A tryptophan on a loop, with helices nearby, marks the site considered here on the crossover junction endodeoxyribonuclease RuvC from Chloroflexota. The binder is a 94-residue miniprotein.

Target sequence: MRAGGELPEPRSASLPLRVLGIDPGLAVTGYAIVDERGQGGTLVTSGTVKSTTKMARADRLGRIFDATRALIEEFAPHEVAIEQQYVGDNVRSAMVVGEARAAAMVAASISGLPVFEFAPRSVKESVTGWGAAPKQQVAQMVLVALGLTDVSGPLDVTDAAAIALARIADARIEIAMARR

Starting binder sequence: DNKEELKEYLKDQARKWLLLLGMNENSDDELLIKLIDYVEKNLKKIAKKIAKLSGDSSVSSSSVGGLGGKSTSEVKKALKKIAKKFISILDKIQ

Folding the sequences together gives this model.
């Protein structure tokens, strides 16, 4: 179902896999670009895309689209990894997250990049080994995986990095399976 | 699905579980108990997959039991020993 679930020519053998992780949200979309390295990764860049209700919704979505394309152009990631939305009791919140997610996905697709999707529990399990891990434990394991000792930044940035690391972990397994 | 995937998964998971156990050894007892139960349950799942792949039922979930009630130090030691044993068994499968 996912377009580009295979990696026909994502990278040369001499370069690490580079993944753009996206934690979507209309008001705040977190992003992190992570290069595969050893048991974890190297953080290339991270940040947030912010908007407010003073902007028309279409313009807020356009901002996410434009920022995602700009990141792809500047940093040349091989893949995009994005978190699936959770549909709970608040359907309107889920729809807004879904719109933000779609803007990022379209930007990736138009740029020719494969998109990998992750349920929140899968990201937590991938990063910490424990799908029910509390948020602070997830954040600390992200720091460990990136070789960072302390970071003062929004959880949206560490969440985006977690998503990228989850994809890198999957890719590492794929490589091991191919080597049999 | 295959032995290489399971071996890499086990190595990665054991490393992460050891880190989590260290981070939580001085925290809320309830959180630590939940983490240890999760580790034991997942090691039992891995043992069942290894038994299926190897055709050797001697690798059973009972070889993992008894983590509950141990100190964090003892759980970490047991985890390292179990992971090494499982990897050794997987390396023998052709």
């Amino acid at each position: 179902m996912r377009a580009g679930g295979e990696l026909p020519e994502p990278r040369s053998a001499s370069l690490p896999l580079r993944v753009l992780g996206i934690d979507p949200g209309l008001a705040v979309t977190g992003y992190a670009i992570v290069d595969e390295r050893g048991q974890g990764g190297t953080l290339v860049t991270s940040g947030t895309v912010k908007s407010t209700t003073k902007m028309a919704r279409a313009d807020r979505l356009g901002r996410i689209f434009d920022a995602t394309r700009a990141l792809i152009e500047e940093f040349a990631p091989h893949e995009v990894a994005i978190e699936q939305q959770y549909v709970g009791d608040n359907v309107r919140s889920a729809m807004v997250v879904g719109e933000a997610r779609a803007a990022a996905m379209v930007a990736a697709s138009i740029s020719g990049l494969p998109v990998f999707e992750f349920a929140p529990r899968s990201v937590k399990e991938s990063v910490t080994g424990w799908g029910a891990a509390p948020k602070q434990q997830v954040a600390q394991m992200v720091l460990v995986a990136l070789g960072l000792t302390d970071v003062s930044g929004p959880l949206d940035v560490t969440d985006a990095a977690a998503i990228a690391l989850a994809r890198i972990a999957d890719a590492r397994i794929e490589i091991a399976m191919a080597r049999r | 699905d295959n032995k290489e995937e399971l071996k890499e998964y086990l190595k990665d998971q054991a490393r992460k579980w050891l880190l989590l156990l260290g981070m939580n050894e001085n925290s809320d007892d309830e959180l630590l108990i939940k983490l240890i139960d999760y580790v034991e349950k997942n090691l039992k799942k891995i043992a069942k997959k290894i038994a299926k792949l190897s055709g050797d039922s001697s690798v059973s979930s009972s070889s993992v039991g008894g983590l509950g009630g141990k100190s964090t130090s003892e759980v970490k030691k047991a985890l390292k020993k179990i992971a090494k044993k499982f990897i050794s068994i997987l390396d023998k499968i052709q």

All structures and changes in binding described here come from computational prediction, and none was measured in the laboratory.

The binder's first helix runs from the target's I173–M177 region, past the loop carrying G129 and W130, to the helix bearing Q137, M141 and V144. Its second helix meets W130. Each variant is made from, and compared with, the best design so far, called the parent.

Judged against the parent, the L35Y variant's predicted hold on the target is far looser. L35, in the binder's second helix, lies against the target's W130, whereas the tyrosine variant cannot be placed on the target with confidence. One possible reason is that tyrosine brings a hydroxyl group to a nonpolar contact. The parent keeps its leucine.

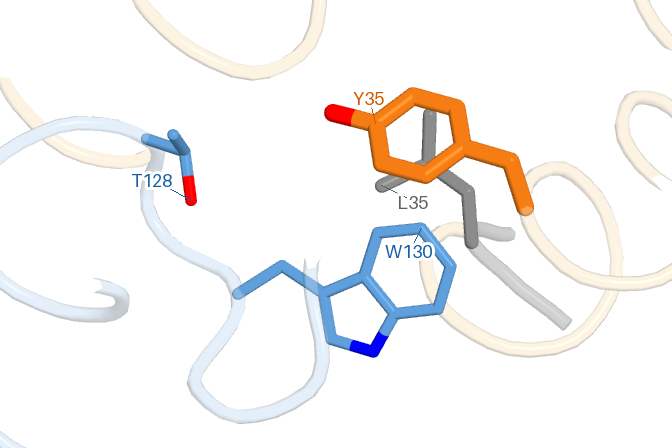
L35Y beside the target's T128 and W130, with the old side chain in gray, the new one in orange and target residues in blue. These views use one predicted model apiece and draw its polar contacts as dashes; the description keeps to bonds found in a majority of the models.

With M23A, predicted binding deteriorates sharply. The long, flexible methionine in the binder's first helix rests against the target's Q140, M141 and V144. The alanine variant yields no reliable complex, presumably because a methyl group is too short to cover this patch. M23 stays.

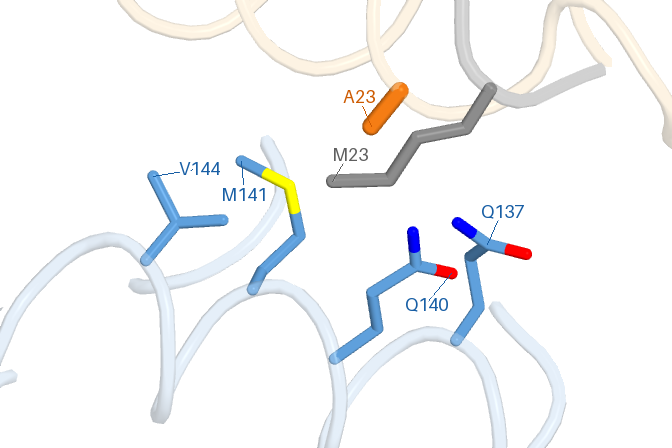
M23A with the target's Q137, Q140, M141 and V144.

The E5A variant is predicted to bind more strongly. Near the start of the first helix, the glutamate contacts the target's M177; alanine only grazes I173, A176 and M177, and the binder's R15 loses its packing against the target's Q39. These contacts do not explain the gain, although removing a charge from nonpolar surroundings could help, as could alanine's preference for helices. E5A becomes the parent.

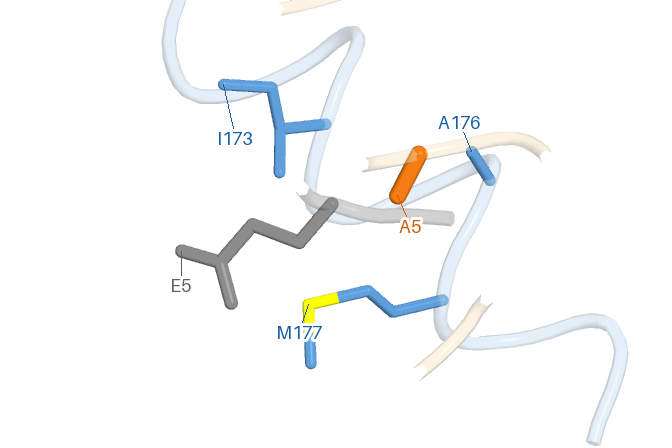
E5A with the target's I173, A176 and M177.

The W17I variant's predicted affinity for the target falls steeply. W17, in the binder's first helix, lies against the target's G129 and forms a hydrogen bond with its backbone. With isoleucine, the model finds no dependable binding arrangement. Glycine leaves the main chain accessible, and a flat ring bearing an NH group can both cover it and bond to it, which isoleucine is poorly equipped to do. W17 is retained.

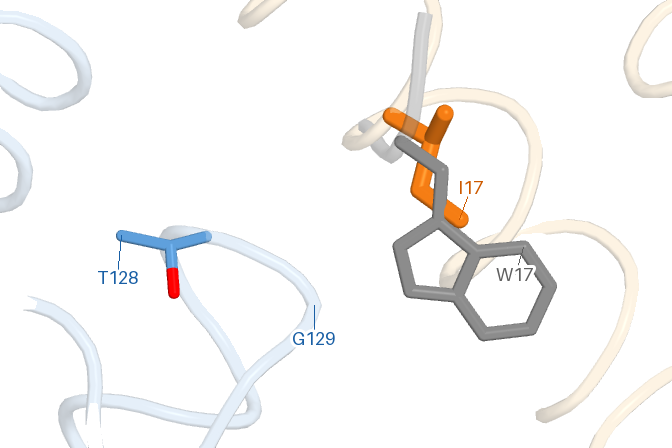
W17I with the target's T128 and G129.

L20Y is predicted to impair binding severely. One turn farther along the helix, the binder's L20 nestles against the target's T128 and W130. The tyrosine variant has no trustworthy placement, suggesting that this spot tolerates its bulk, its polar hydroxyl, or both, poorly. The replacement is dropped.

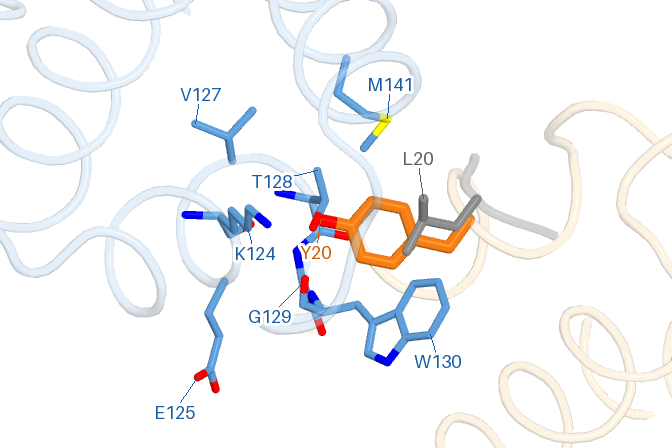
L20Y laid onto the parent's pose, with target residues including T128, G129, W130 and M141.

Variant L19V is classed by the prediction as roughly affinity-preserving. Leucine at this first-helix position touches the target's M141, while valine touches both M141 and V144. Elsewhere, the binder's A5 settles against the target's M177, and its R15 against Q39. Either aliphatic side chain seems adequate, and the added contacts bring no clear advantage, so the parent is unchanged.

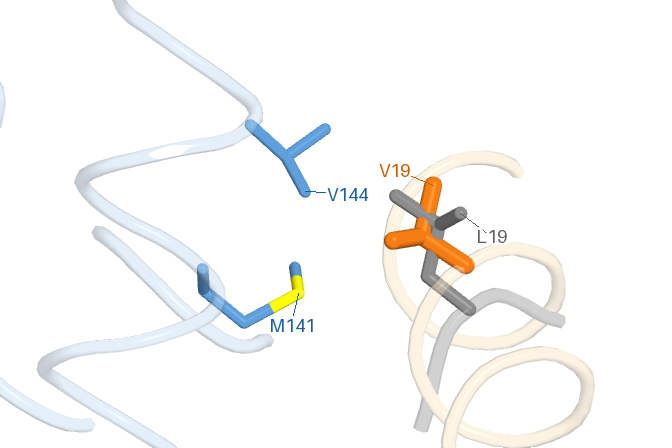
L19V with the target's M141 and V144.

The K16S variant's modelled grip on the target is much weaker than the parent's. The binder's K16 forms a hydrogen bond to the backbone of the target's S126 and lies along V127, T128, G129 and M141. Serine leaves the position of the binder uncertain. Lysine offers a long hydrocarbon stem as well as a charged tip, and serine is probably too short to substitute for either. K16 remains.

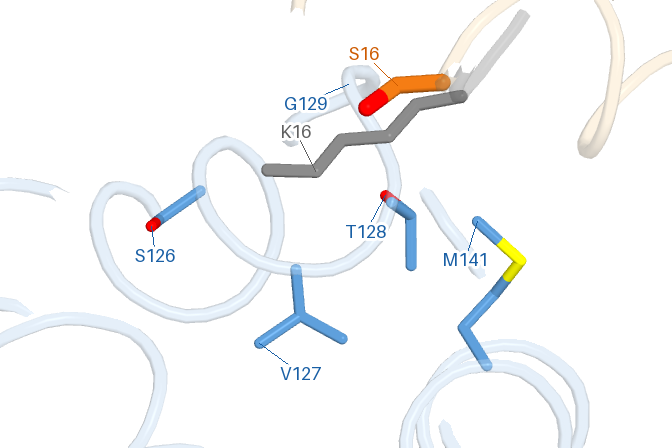
K16S laid onto the parent's pose, with the target's S126, V127, T128, G129 and M141.

With Q13E, computed binding deteriorates. In the current parent, this first-helix glutamine only brushes the target's E125 and G129, and glutamate does the same. Since the contacts are alike, charge is the likelier explanation: the new carboxylate may be repelled by E125. The glutamine is kept.

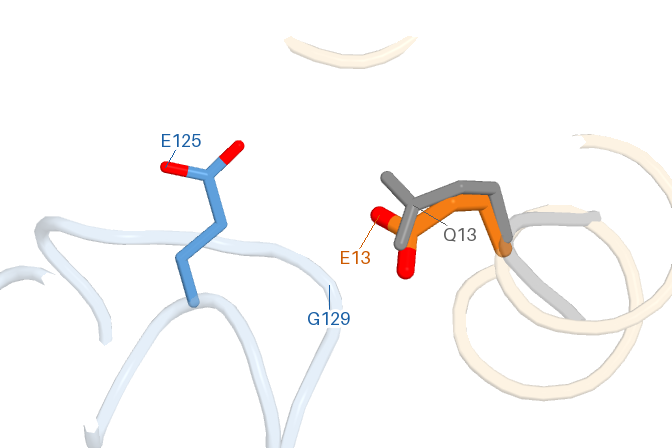
Q13E with the target's E125 and G129.

The E8I variant is expected to bind far more strongly. Glutamate at this position in the first helix makes only glancing contact with the target's Q39, whereas isoleucine sits against the target's I173. The binder's D1 also gains backbone-to-backbone hydrogen bonds with the target's A176, M177 and R179. A plausible reading is that pairing two hydrophobic side chains seats this end of the helix and lets the terminus engage. E5A+E8I becomes the parent.

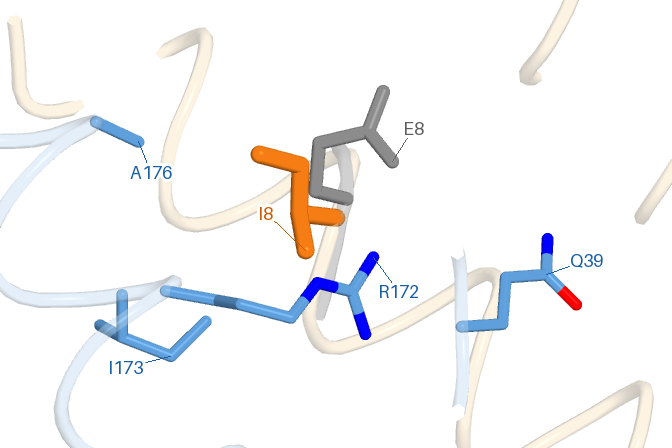
E8I with the target's Q39, R172, I173 and A176.

The L20H variant's computed affinity decreases greatly. In the new parent, L20 contacts the target's T128, W130 and Q137. Histidine keeps the latter two and adds a hydrogen bond to Q137, but loses T128. The binder's K16, M23 and K34 also gain contacts with the target's S126, V144 and W130, respectively. A richer set of contacts can therefore accompany a poorer outcome; as with tyrosine, a polar ring apparently cannot replace leucine's nonpolar fit. L20 stays.

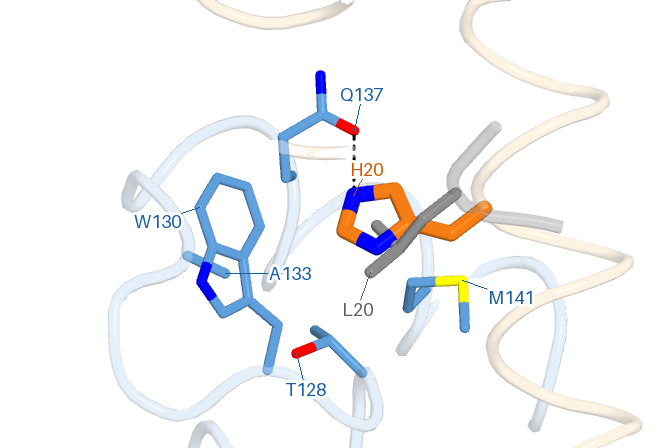
L20H with the target's T128, W130, A133, Q137 and M141.

D12N is predicted to impair binding, and by a wide margin. The aspartate, in the binder's first helix, lightly touches the target's Q39 and R172, while asparagine reaches only Q39. Such slight contacts hardly account for so large an effect. Because the two side chains are nearly the same shape, lost electrostatic attraction to R172 is a reasonable inference. D12 is retained.

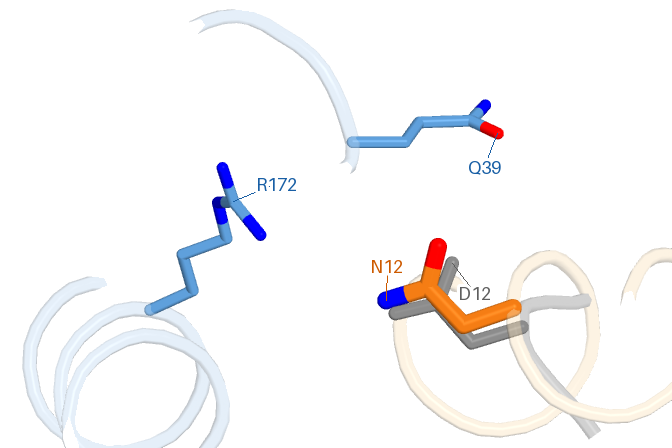
D12N with the target's Q39 and R172.

Variant L20E is predicted to be strongly affinity-lowering. The leucine's contacts with the target's T128, W130 and Q137 give way to a complex that cannot be modelled reliably. Burying a carboxylate here would probably be costly, and tyrosine, histidine and glutamate all introduce polar atoms where the parent has only hydrocarbon. The parent stands.

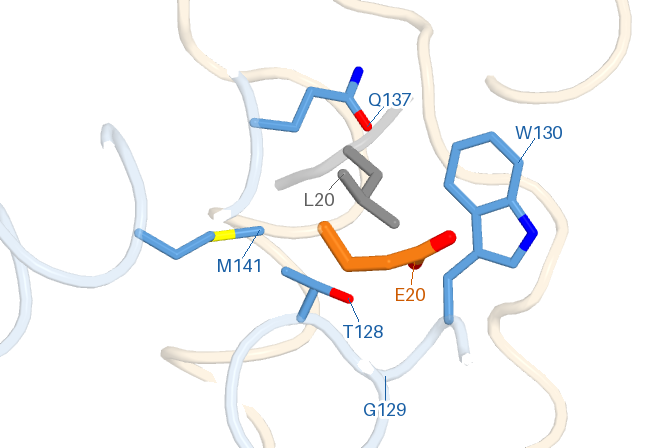
L20E with the target's T128, G129, W130, Q137 and M141.

Relative to the parent, the L35F variant's predicted hold is neither clearly firmer nor looser. Phenylalanine lies against the target's W130 just as leucine does, so there seems to be room for a ring. This points to the hydroxyl as tyrosine's drawback, although that variant had a different parent. L35F is not carried forward.

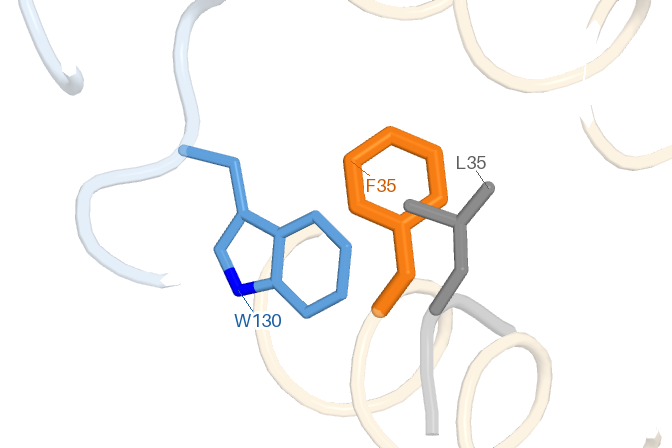
L35F with the target's W130.

With Y38N, modelled binding persists essentially unchanged. Y38, in the binder's second helix, contacts the target's W130 and forms a hydrogen bond to the backbone of G129. Asparagine preserves both interactions, which suggests that a smaller polar group can do the work of the aromatic side chain. With nothing gained, the parent keeps Y38.

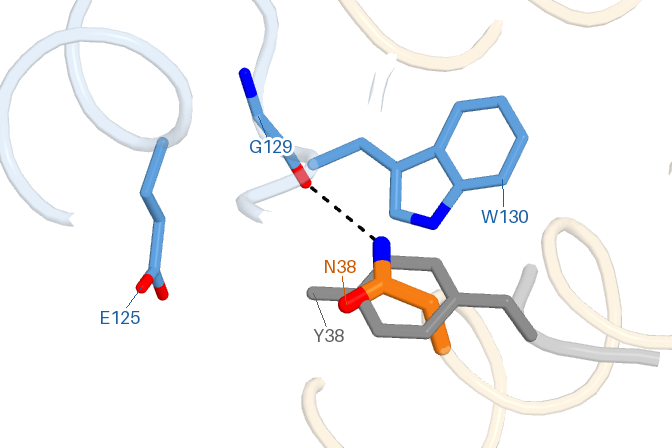
Y38N with the target's E125, G129 and W130.

The L35N variant is expected to bind much less strongly. In place of leucine's contact with the target's W130, there is no convincing docked arrangement. Asparagine is close to leucine in size but carries a polar amide. Taken with the tyrosine and phenylalanine results, this suggests that nonpolar character matters more here than exact shape. L35 stays.

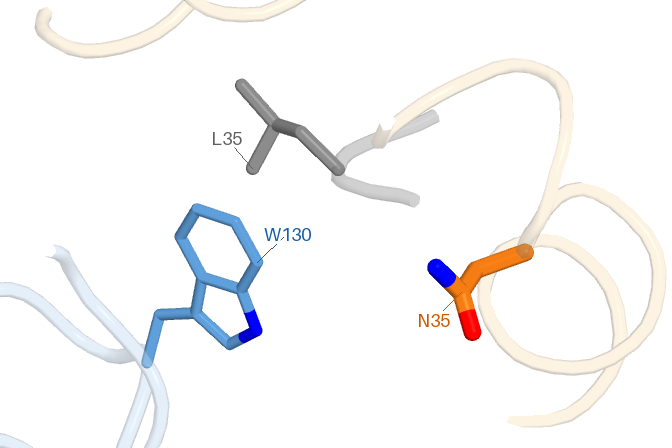
L35N laid onto the parent's pose, with the target's W130.

The R15Y variant's predicted affinity is roughly maintained. The first-helix arginine lies against the target's Q39 and forms a hydrogen bond with it, whereas tyrosine merely skims Q39 and V144. That hydrogen bond appears to contribute little, perhaps because water can replace it. The parent is kept.

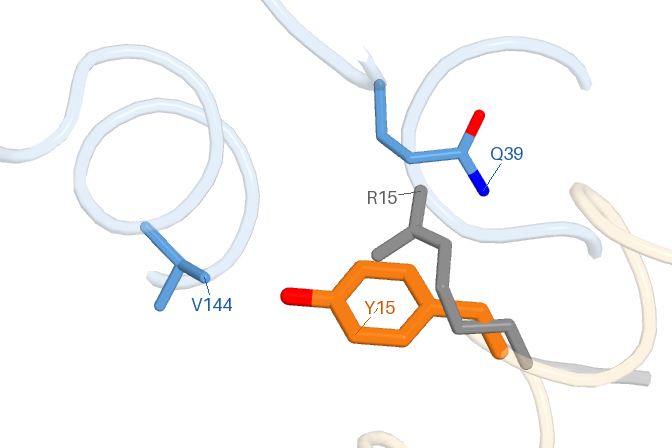
R15Y with the target's Q39 and V144.

The best design overall is E5A+E8I, which has a confidently modelled interface and is predicted to bind far better than the starting binder.

Final binder sequence: DNKEALKIYLKDQARKWLLLLGMNENSDDELLIKLIDYVEKNLKKIAKKIAKLSGDSSVSSSSVGGLGGKSTSEVKKALKKIAKKFISILDKIQ

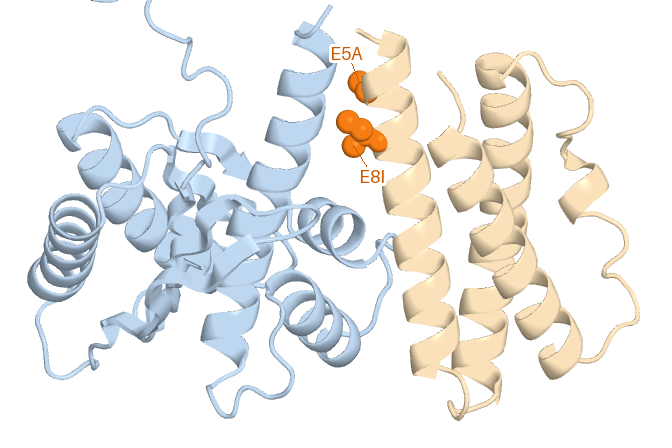
The final complex, with the target in pale blue, the binder in pale orange and the side chains changed by E5A+E8I as orange spheres.

The predictions favor a binder that grips the target's S126–W130 stretch and the neighboring M141 helix. The binder's K16 and W17 supply large side chains that both cover the loop and bond to its backbone. Position 20 favors leucine, position 23 the reach of methionine, and position 35 a wholly nonpolar side chain, either leucine or phenylalanine. Toward the binder's N terminus, alanine at 5 and isoleucine at 8 suit the target's I173, A176 and M177 better than glutamates do.

The models also favor aspartate at binder position 12, near the target's R172, and neutral glutamine at 13, near its E125. Positions 15, 19 and 38 each accept the one alternative tried. The changes to avoid, on these predictions, are shortening K16 or M23, replacing the ring of W17, neutralizing D12, making position 13 acidic, and introducing polar groups at 20 or 35.